An antibody Fv against a bacterial thioesterase

The site on this bacterial thioesterase posed a problem of mixed chemistry. Greasy helical side chains lay beside a loop rich in glycines and acids, so an antibody had to cover nonpolar surface while satisfying backbone groups and charges. All the structures and binding effects I describe were computed, not measured.

The target: MKSPFTAPYTVTIADINYGGHLGNDRALLIFQEARIRFLENFGFSEADIGEGKGLVVVEAGCRYLREVFLHDELEVRVVLGEVAGKKATLEYVVIRKGDGQEVVTGFTAILAFDYGLRKVASLPEAFLAINRGSR

The starting Fv: VH: QVQLQQSGPELVRPGVSVKISCKGSGYTNNNNWAHWVKQSHAESLEWIGVIFPGVDYTNYNQKFKDKATMTVDISSSTAYLELARLTSEDSAIYYCARKDGSHTSFQYWGQGTLVTVSS VL: DIVMTQTPKFLLVSAGDKVTITCKASQSSSNMYTWYQQKPGQSPKLLIYYGSKRATGVPDRFTGSGYGTDFTFTISTVQAEDLAVYFCQQGSVTLSTFGGGTKVEIK

The predicted pose of the binder on its target:
């Protein structure tokens, strides 16, 4: 099995709350940056995951495991997880490179959206094929 | 500089098959989507299909599903289009093309391969 | 399937004229429209993407606009070197559909 996709992320001052730690709201932005890079690795974008269907996030969650500080170098693992009906779940693990610790984990549930018809669509076969290539 | 180099012209008899190659170079990412386009005359471009070798994916225009077979040799960065049971209707210029990673438009085109089917 | 209807099929114009070409899609799609120029003996060349964005090195006289199903390509002041066939295209990373083409000749 191939190694999961990872993307780098450097914590900047924009990510830090007044208390000197990663802001609670920043996990989803870190996930999105990594998701965009994940999609680009397969020739997709959030606007087109195949058949001209855009990616929309309908649910998100995260778990904060350890504090994250300014200039921490992170590695964000992104995996296409469960697919059920028209919904797919992307899973994220954020690892601090300096000590190898998992600092944040989470997920986003996504749908394919046809912006021309303004409706939810079936997930494109090309997007689902990501799991076949990862074997 | 991204370049797509196609195999040379083909003159063939009806009923046989032909296989066209398209070798890519200059990519920062060698595992890219390859598209094929048919041009029967100057005012006609028809999309044949796409192949993405990284995830073993193909999608054919329904019109060409029984005519065309796309394959890729990843190690040589070469895409192939095989056309079966040729007739005069298959005489055309065939292009390979690739989209920019962030766009849905064909940024890169091969020089074209002329296929002539003669009786 | 999306059908792309491109009009007109042919234009004979003088240098300095304005050229207008339209493309109509059978279904609405987000901003995925592209315009190509193909000069005699050459491969198609990308001019306009996302309906209105000019590709690198494309002169200002080439513009694209439109919304929904109706898209327009314009050459503001046609030059002799613009003799070509022009194609619209709609598509995604996994499929494409071309318009029927417009041959522009300069008298």
């Amino acid at each position: 099995m191939k190694s999961p996709f990872t993307a780098p992320y450097t914590v900047t001052i924009a990510d830090i709350n007044y208390g000197g730690h990663l802001g609670n709201d920043r996990a989803l932005l870190i996930f999105q940056e990594a998701r965009i890079r994940f999609l680009e690795n397969f020739g997709f974008s959030e606007a087109d995951i195949g058949e001209g269907k855009g990616l929309v996030v309908v649910e998100a969650g995260c778990r904060y495991l350890r504090e994250v500080f300014l200039h921490d170098e992170l590695e964000v693992r992104v995996v296409l997880g469960e697919v059920a009906g028209k919904k797919a779940t992307l899973e994220y693990v954020v690892i601090r490179k300096g000590d190898g610790q998992e600092v944040v984990t989470g997920f986003t549930a996504i749908l394919a959206f046809d912006y021309g018809l303004r409706k939810v669509a079936s997930l494109p076969e090309a997007f689902l094929a990501i799991n076949r290539g990862s074997r | 500089q991204v370049q797509l180099q196609q195999s040379g012209p083909e003159l063939v008899r009806p009923g046989v098959s032909v296989k066209i190659s398209c070798k890519g170079s200059g990519y920062t990412n060698n595992n890219n989507w390859a598209h094929w386009v048919k041009q029967s005359h100057a005012e006609s471009l028809e999309w044949i299909g796409v192949i993405f070798p990284g995830v073993d994916y193909t999608n054919y225009n329904q019109k060409f599903k029984d005519k065309a077979t796309m394959t890729v040799d990843i190690s040589s960065s070469t895409a192939y289009l095989e056309l079966a049971r040729l007739t005069s209707e298959d005489s055309a210029i065939y292009y390979c093309a690739r989209k920019d990673g962030s766009h849905t438009s064909f940024q890169y085109w091969g020089q074209g391969t002329l296929v002539t089917v003669s009786s | 399937d999306i059908v792309m209807t491109q009009t007109p099929k042919f234009l004979l114009v003088s240098a300095g004229d304005k050229v207008t070409i339209t493309c109509k899609a059978s279904q609405s799609s987000s901003n995925m429209y592209t315009w190509y120029q193909q000069k005699p003996g050459q491969s198609p060349k990308l001019l306009i993407y996302y309906g209105s964005k000019r590709a690198t090195g494309v002169p200002d006289r080439f513009t694209g606009s439109g919304y929904g199903t109706d898209f327009t390509f314009t050459i503001s002041t046609v030059q002799a070197e613009d003799l070509a066939v022009y194609f619209c295209q709609q598509g995604s990373v996994t499929l494409s559909t071309f318009g029927g083409g417009t041959k522009v000749e300069i008298k």

Numbering runs sequentially along each chain, and residues labelled VH or VL are the binder's. At the start, VH Trp33, Phe52 and Val55 gathered around target Phe42 and Phe44, and VH Tyr57 lay against target Glu125 and Ala126. VL residues 92 to 94, in CDR-L3, met the target loop from Asp48 to Gly52.

1. Carrying VH Y57T and VL T94I, the binder was predicted to be weaker than the start. No reliable pose emerged. Threonine would offer target Glu125 and Ala126 less surface than tyrosine did, and isoleucine lacks the hydroxyl with which VL Thr94 bonded to the target's Glu51 backbone. Either loss might have mattered.

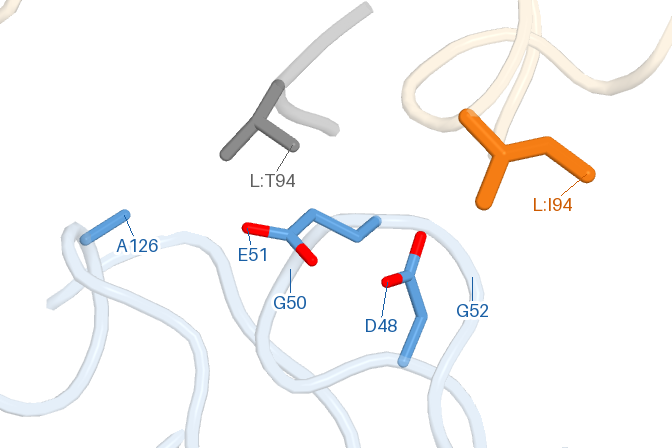
VL T94I laid onto the earlier pose near target Asp48, Gly50, Glu51, Gly52 and Ala126, with the old side chain gray, the new one orange and target residues blue. Each close-up shows one of several predicted models, with close polar atoms joined by dashes; only those that persist from model to model count as bonds in the text.

2. The variant with VH A34V and VL T94D was modelled as binding more tightly, and became the best design so far. VH position 34 had no lasting target contact either way. VL Asp94 kept the hydrogen bond to the target's Glu51 backbone and added packing against Gly50 and Ala126. That fit may have outweighed having two acids close together, although the swaps were not separated.

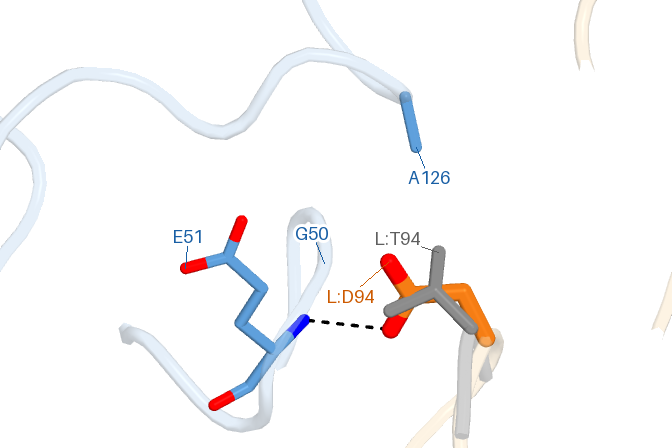
VL T94D beside target Gly50, Glu51 and Ala126.

3. The predicted outcome of VH S102Y with VL D94Q was a large loss, and no dependable pose was found. VH Ser102 had only grazed target residues 43 to 45, where a ring might crowd. Glutamine at VL 94 might overreach the backbone that aspartate had bonded to.

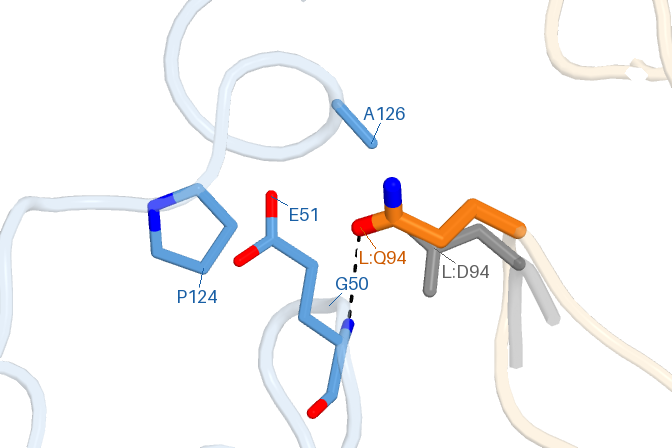
VL D94Q with target Gly50, Glu51, Pro124 and Ala126.

4. VH F52Y, VH S102Y and VL D94T together were a probable wash in the model, and were not kept. VH Tyr52 loosened from target Phe42, while VL Thr94 kept its hydrogen bond but lost aspartate's packing. Perhaps in compensation, VH Tyr102 met target Glu40, and VH Asn30 and Asn31 met Asn41 and Gly43. Since Tyr102 could fit here, I suspect the glutamine in the previous variant.

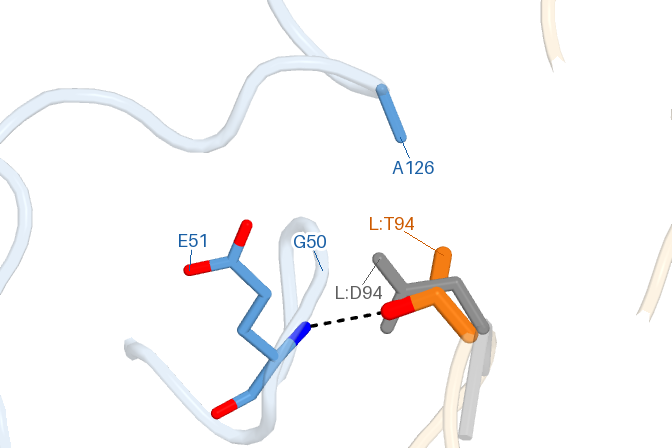
VL D94T near target Gly50, Glu51 and Ala126.

5. Given VH G101E and VL D94S, predicted binding dropped steeply, leaving no trustworthy pose. VH Gly101 had sat just off target Gly43, where glutamate would introduce bulk and charge near an acidic surface. Serine at VL 94 could still hydrogen-bond, but might pack less well. The blame could not be divided.

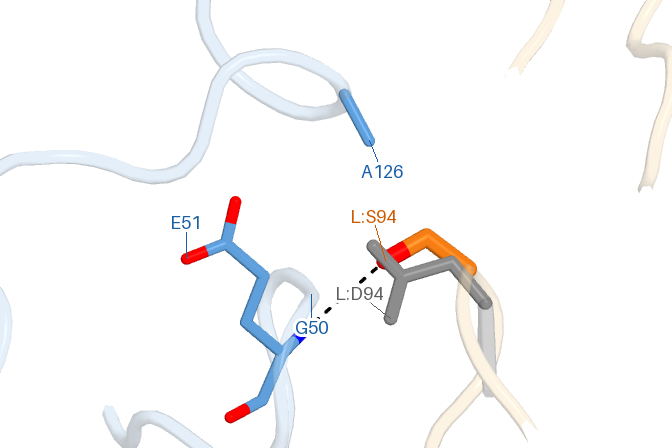
VL D94S against target Gly50, Glu51 and Ala126.

6. Bearing VH G54N and V55I, the binder was predicted to bind more strongly, and both swaps were carried forward. In the best design so far, VH Val55 had packed only on target Ala129; isoleucine also reached Phe42. VH Asn54 merely brushed target Lys2, where glycine had made no lasting contact. Better nonpolar filling seemed the likelier explanation.

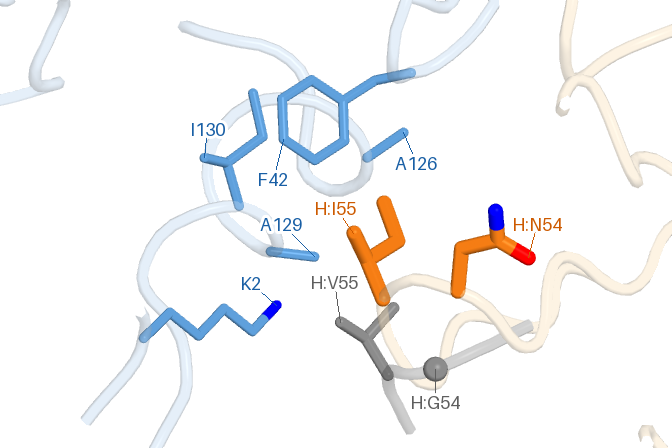
VH V55I and G54N with target Lys2, Phe42, Ala126, Ala129 and Ile130.

7. With VL L95F alone, computed binding improved again, giving a new best design so far. Both side chains rested on target Glu51, but VL Ser92 now gained a hydrogen bond to target Asp48. The broader ring may have settled CDR-L3 against the acidic loop.

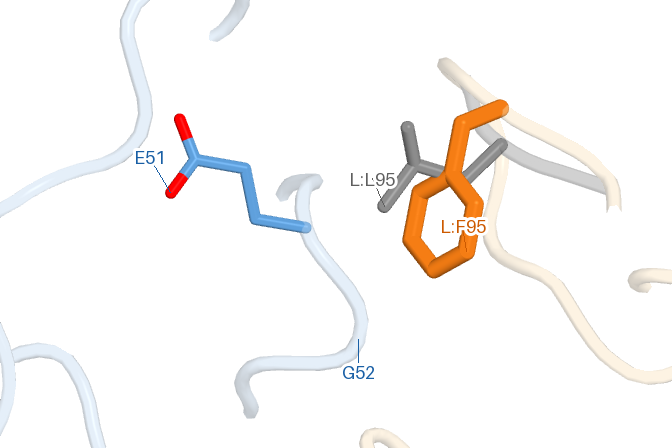
VL L95F beside target Glu51 and Gly52.

8. The variant with VL S92E and F95L was expected to bind far less tightly, and could not be placed with confidence. VL Ser92 had bonded to target Asp48 and the backbone of Glu51 and Gly52. Glutamate would put a longer, negative side chain among those acids. Restoring leucine undid the preceding gain, but leucine had supported a pose before, so I suspect mainly the glutamate.

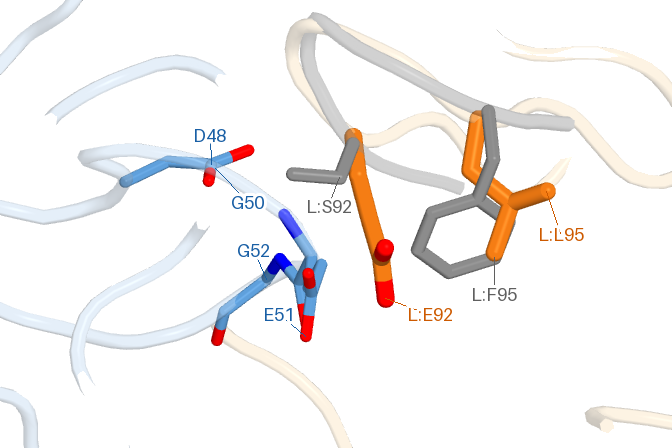
VL S92E and F95L with target Asp48, Gly50, Glu51 and Gly52.

9. For VH Y57D with VL S29V, the computed result was a severe loss, again without a credible pose. VL Ser29 had hardly reached target Gly52, whereas VH Tyr57 had covered Glu125, Ala126 and Ala129. Aspartate would remove that cover and set an acid near Glu125, a plausible but unisolated cause.

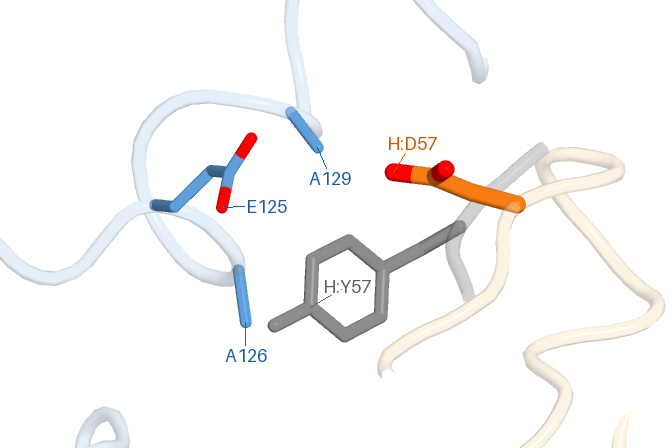
VH Y57D laid onto the earlier pose by target Glu125, Ala126 and Ala129.

10. VH D56T and T104K came out about even in the prediction, and neither was retained. VH Thr104 had skimmed target Asp48; lysine packed against it and bonded to the Gly43 backbone. VH Thr56 grazed target Arg132, where aspartate had no stable contact. The added contacts brought no evident benefit.

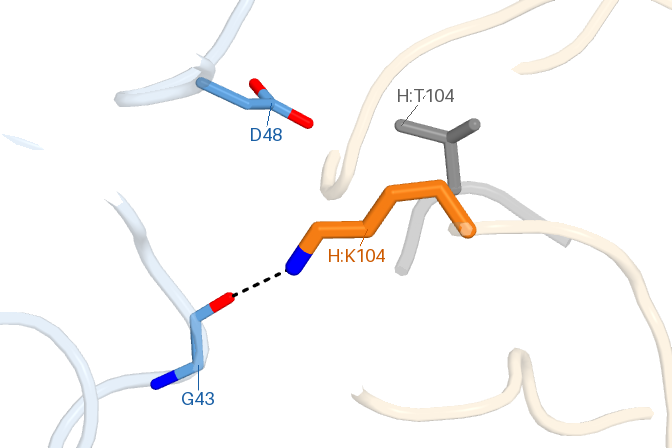
VH T104K near target Gly43 and Asp48.

11. Given VH N31H and VL F95Y, modelled binding stayed level, so the best design so far stood. VH His31 added target Phe42 to asparagine's contact with Gly43. VL Tyr95 lay on target Glu51 as phenylalanine had, suggesting that either ring would serve.

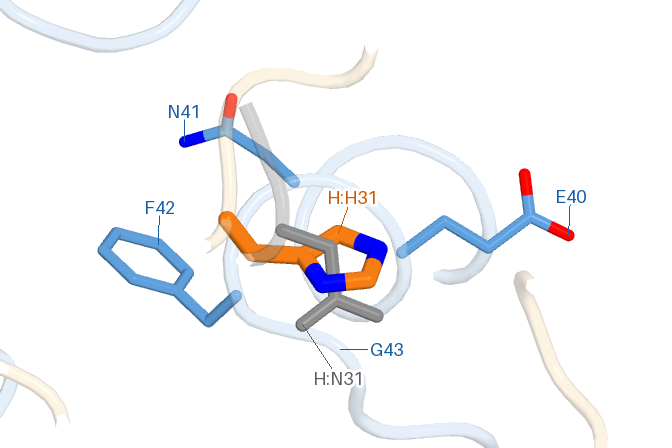
VH N31H with target Glu40, Asn41, Phe42 and Gly43.

12. Bearing VH W33V and VL G51A, the binder gained predicted strength, and both swaps stayed. VH Trp33 had bonded to the target's Phe42 backbone and packed on Phe44; valine only brushed Gly43. VL position 51 stayed clear of the target. VH Asn31 gained a bond to the target's Glu40 backbone and packing on Phe42, VH Phe52 shifted from Phe42 to Gly43, and VL Asp94 left Ala126. Removing the bulky ring may have let the loops reseat, but the contacts alone did not explain the gain.

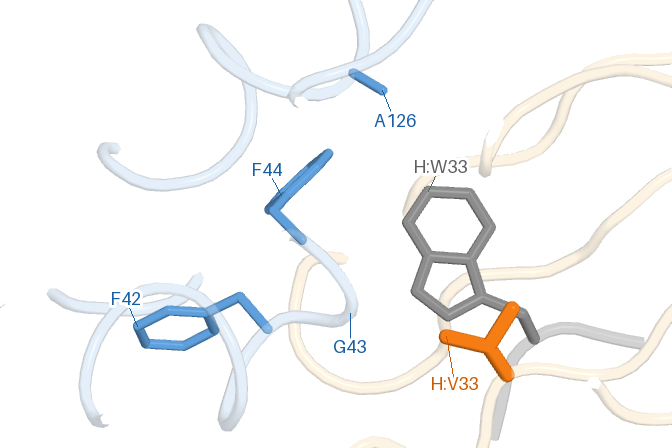
VH W33V with target Phe42, Gly43, Phe44 and Ala126.

13. Carrying VH I55R and D56E, the binder was badly impaired in the prediction. VH Ile55 had by now nestled among target Phe42, Phe44, Ala129 and Ile130. Arginine bonded to the Phe42 backbone but lost Phe44, and its charge probably suited this greasy patch poorly. VH Glu56 also lost aspartate's backbone hydrogen bond with target Arg132, and VH Phe52 left Gly43.

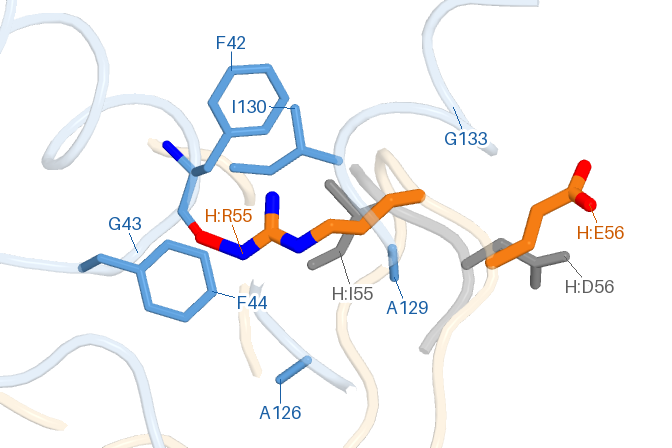
VH I55R and D56E with target Phe42, Phe44, Ala129, Ile130 and Gly133.

14. The variant with VH Y57R and VL S92A was computed to bind less tightly. VH Arg57 formed a salt bridge with target Glu125 but gave up Ala129. VL Ala92 still touched target Glu51, without serine's hydrogen bonds. VH Asn31 and Phe52 lost packing too. Apparently the new charge pair could not repay these losses.

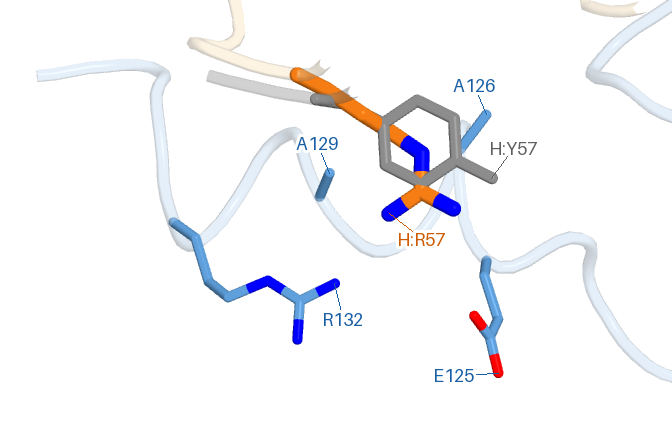
VH Y57R near target Glu125, Ala126, Ala129 and Arg132.

15. The predicted outcome of VH N29F, VH N54Q and VL S29R was an improvement, and all were kept. VH Gln54 preserved asparagine's contacts with target Phe42 and the Asn41 backbone, and also bonded to the Asn41 side chain. VH Phe29 lost a glancing contact with target Glu40, while VL Arg29, like serine, only grazed Gly52. VH Ile51 and Phe52 gained target Arg135, and Phe52 also Ala126, although VH Asn31 lost contacts. Glutamine's reach may have helped, but no swap was isolated.

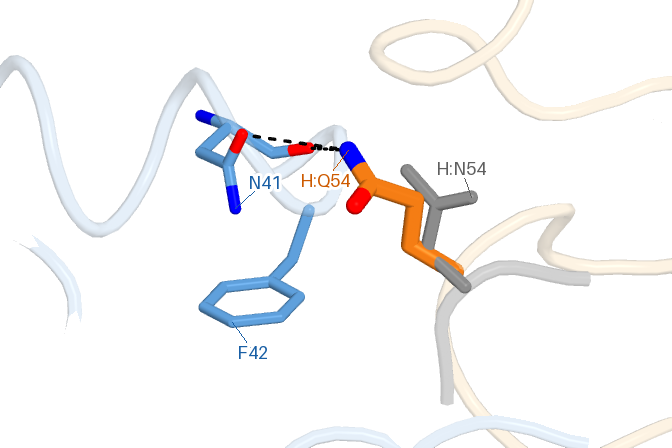
VH N54Q beside target Asn41 and Phe42.

That last variant was the overall best, with a confidently modelled interface and far better predicted binding than the start.

Its sequence: VH: QVQLQQSGPELVRPGVSVKISCKGSGYTFNNNVVHWVKQSHAESLEWIGVIFPQIDYTNYNQKFKDKATMTVDISSSTAYLELARLTSEDSAIYYCARKDGSHTSFQYWGQGTLVTVSS VL: DIVMTQTPKFLLVSAGDKVTITCKASQSRSNMYTWYQQKPGQSPKLLIYYASKRATGVPDRFTGSGYGTDFTFTISTVQAEDLAVYFCQQGSVDFSTFGGGTKVEIK

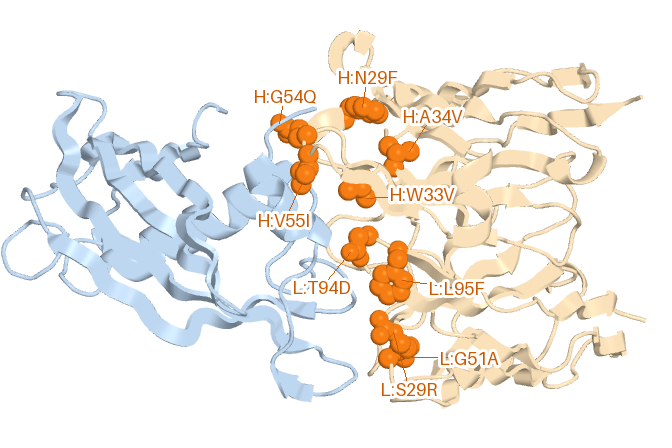
The final complex, with the target pale blue, the binder pale orange and side chains that differ from the start as orange spheres.

So what did this target want? Most swaps came in groups, so my reading is an inference. In CDR-H2, the predictions favored isoleucine at VH 55 for the target's Phe42, Phe44, Ala129 and Ile130 patch, tyrosine at VH 57 across the helix, and an amide at VH 54 reaching Asn41. VH Phe52 added packing, VH Asp56 paired with target Arg135, and VH 33 did not need a large ring.

Against the acidic loop, they favored a small hydrogen-bond donor at VL 92, valine's packing at VL 93, a short polar residue at VL 94, most plausibly aspartate, and an aromatic ring at VL 95. They argued against charge at VH 55, replacing the ring at VH 57, and glutamate at VL 92 or VH 101.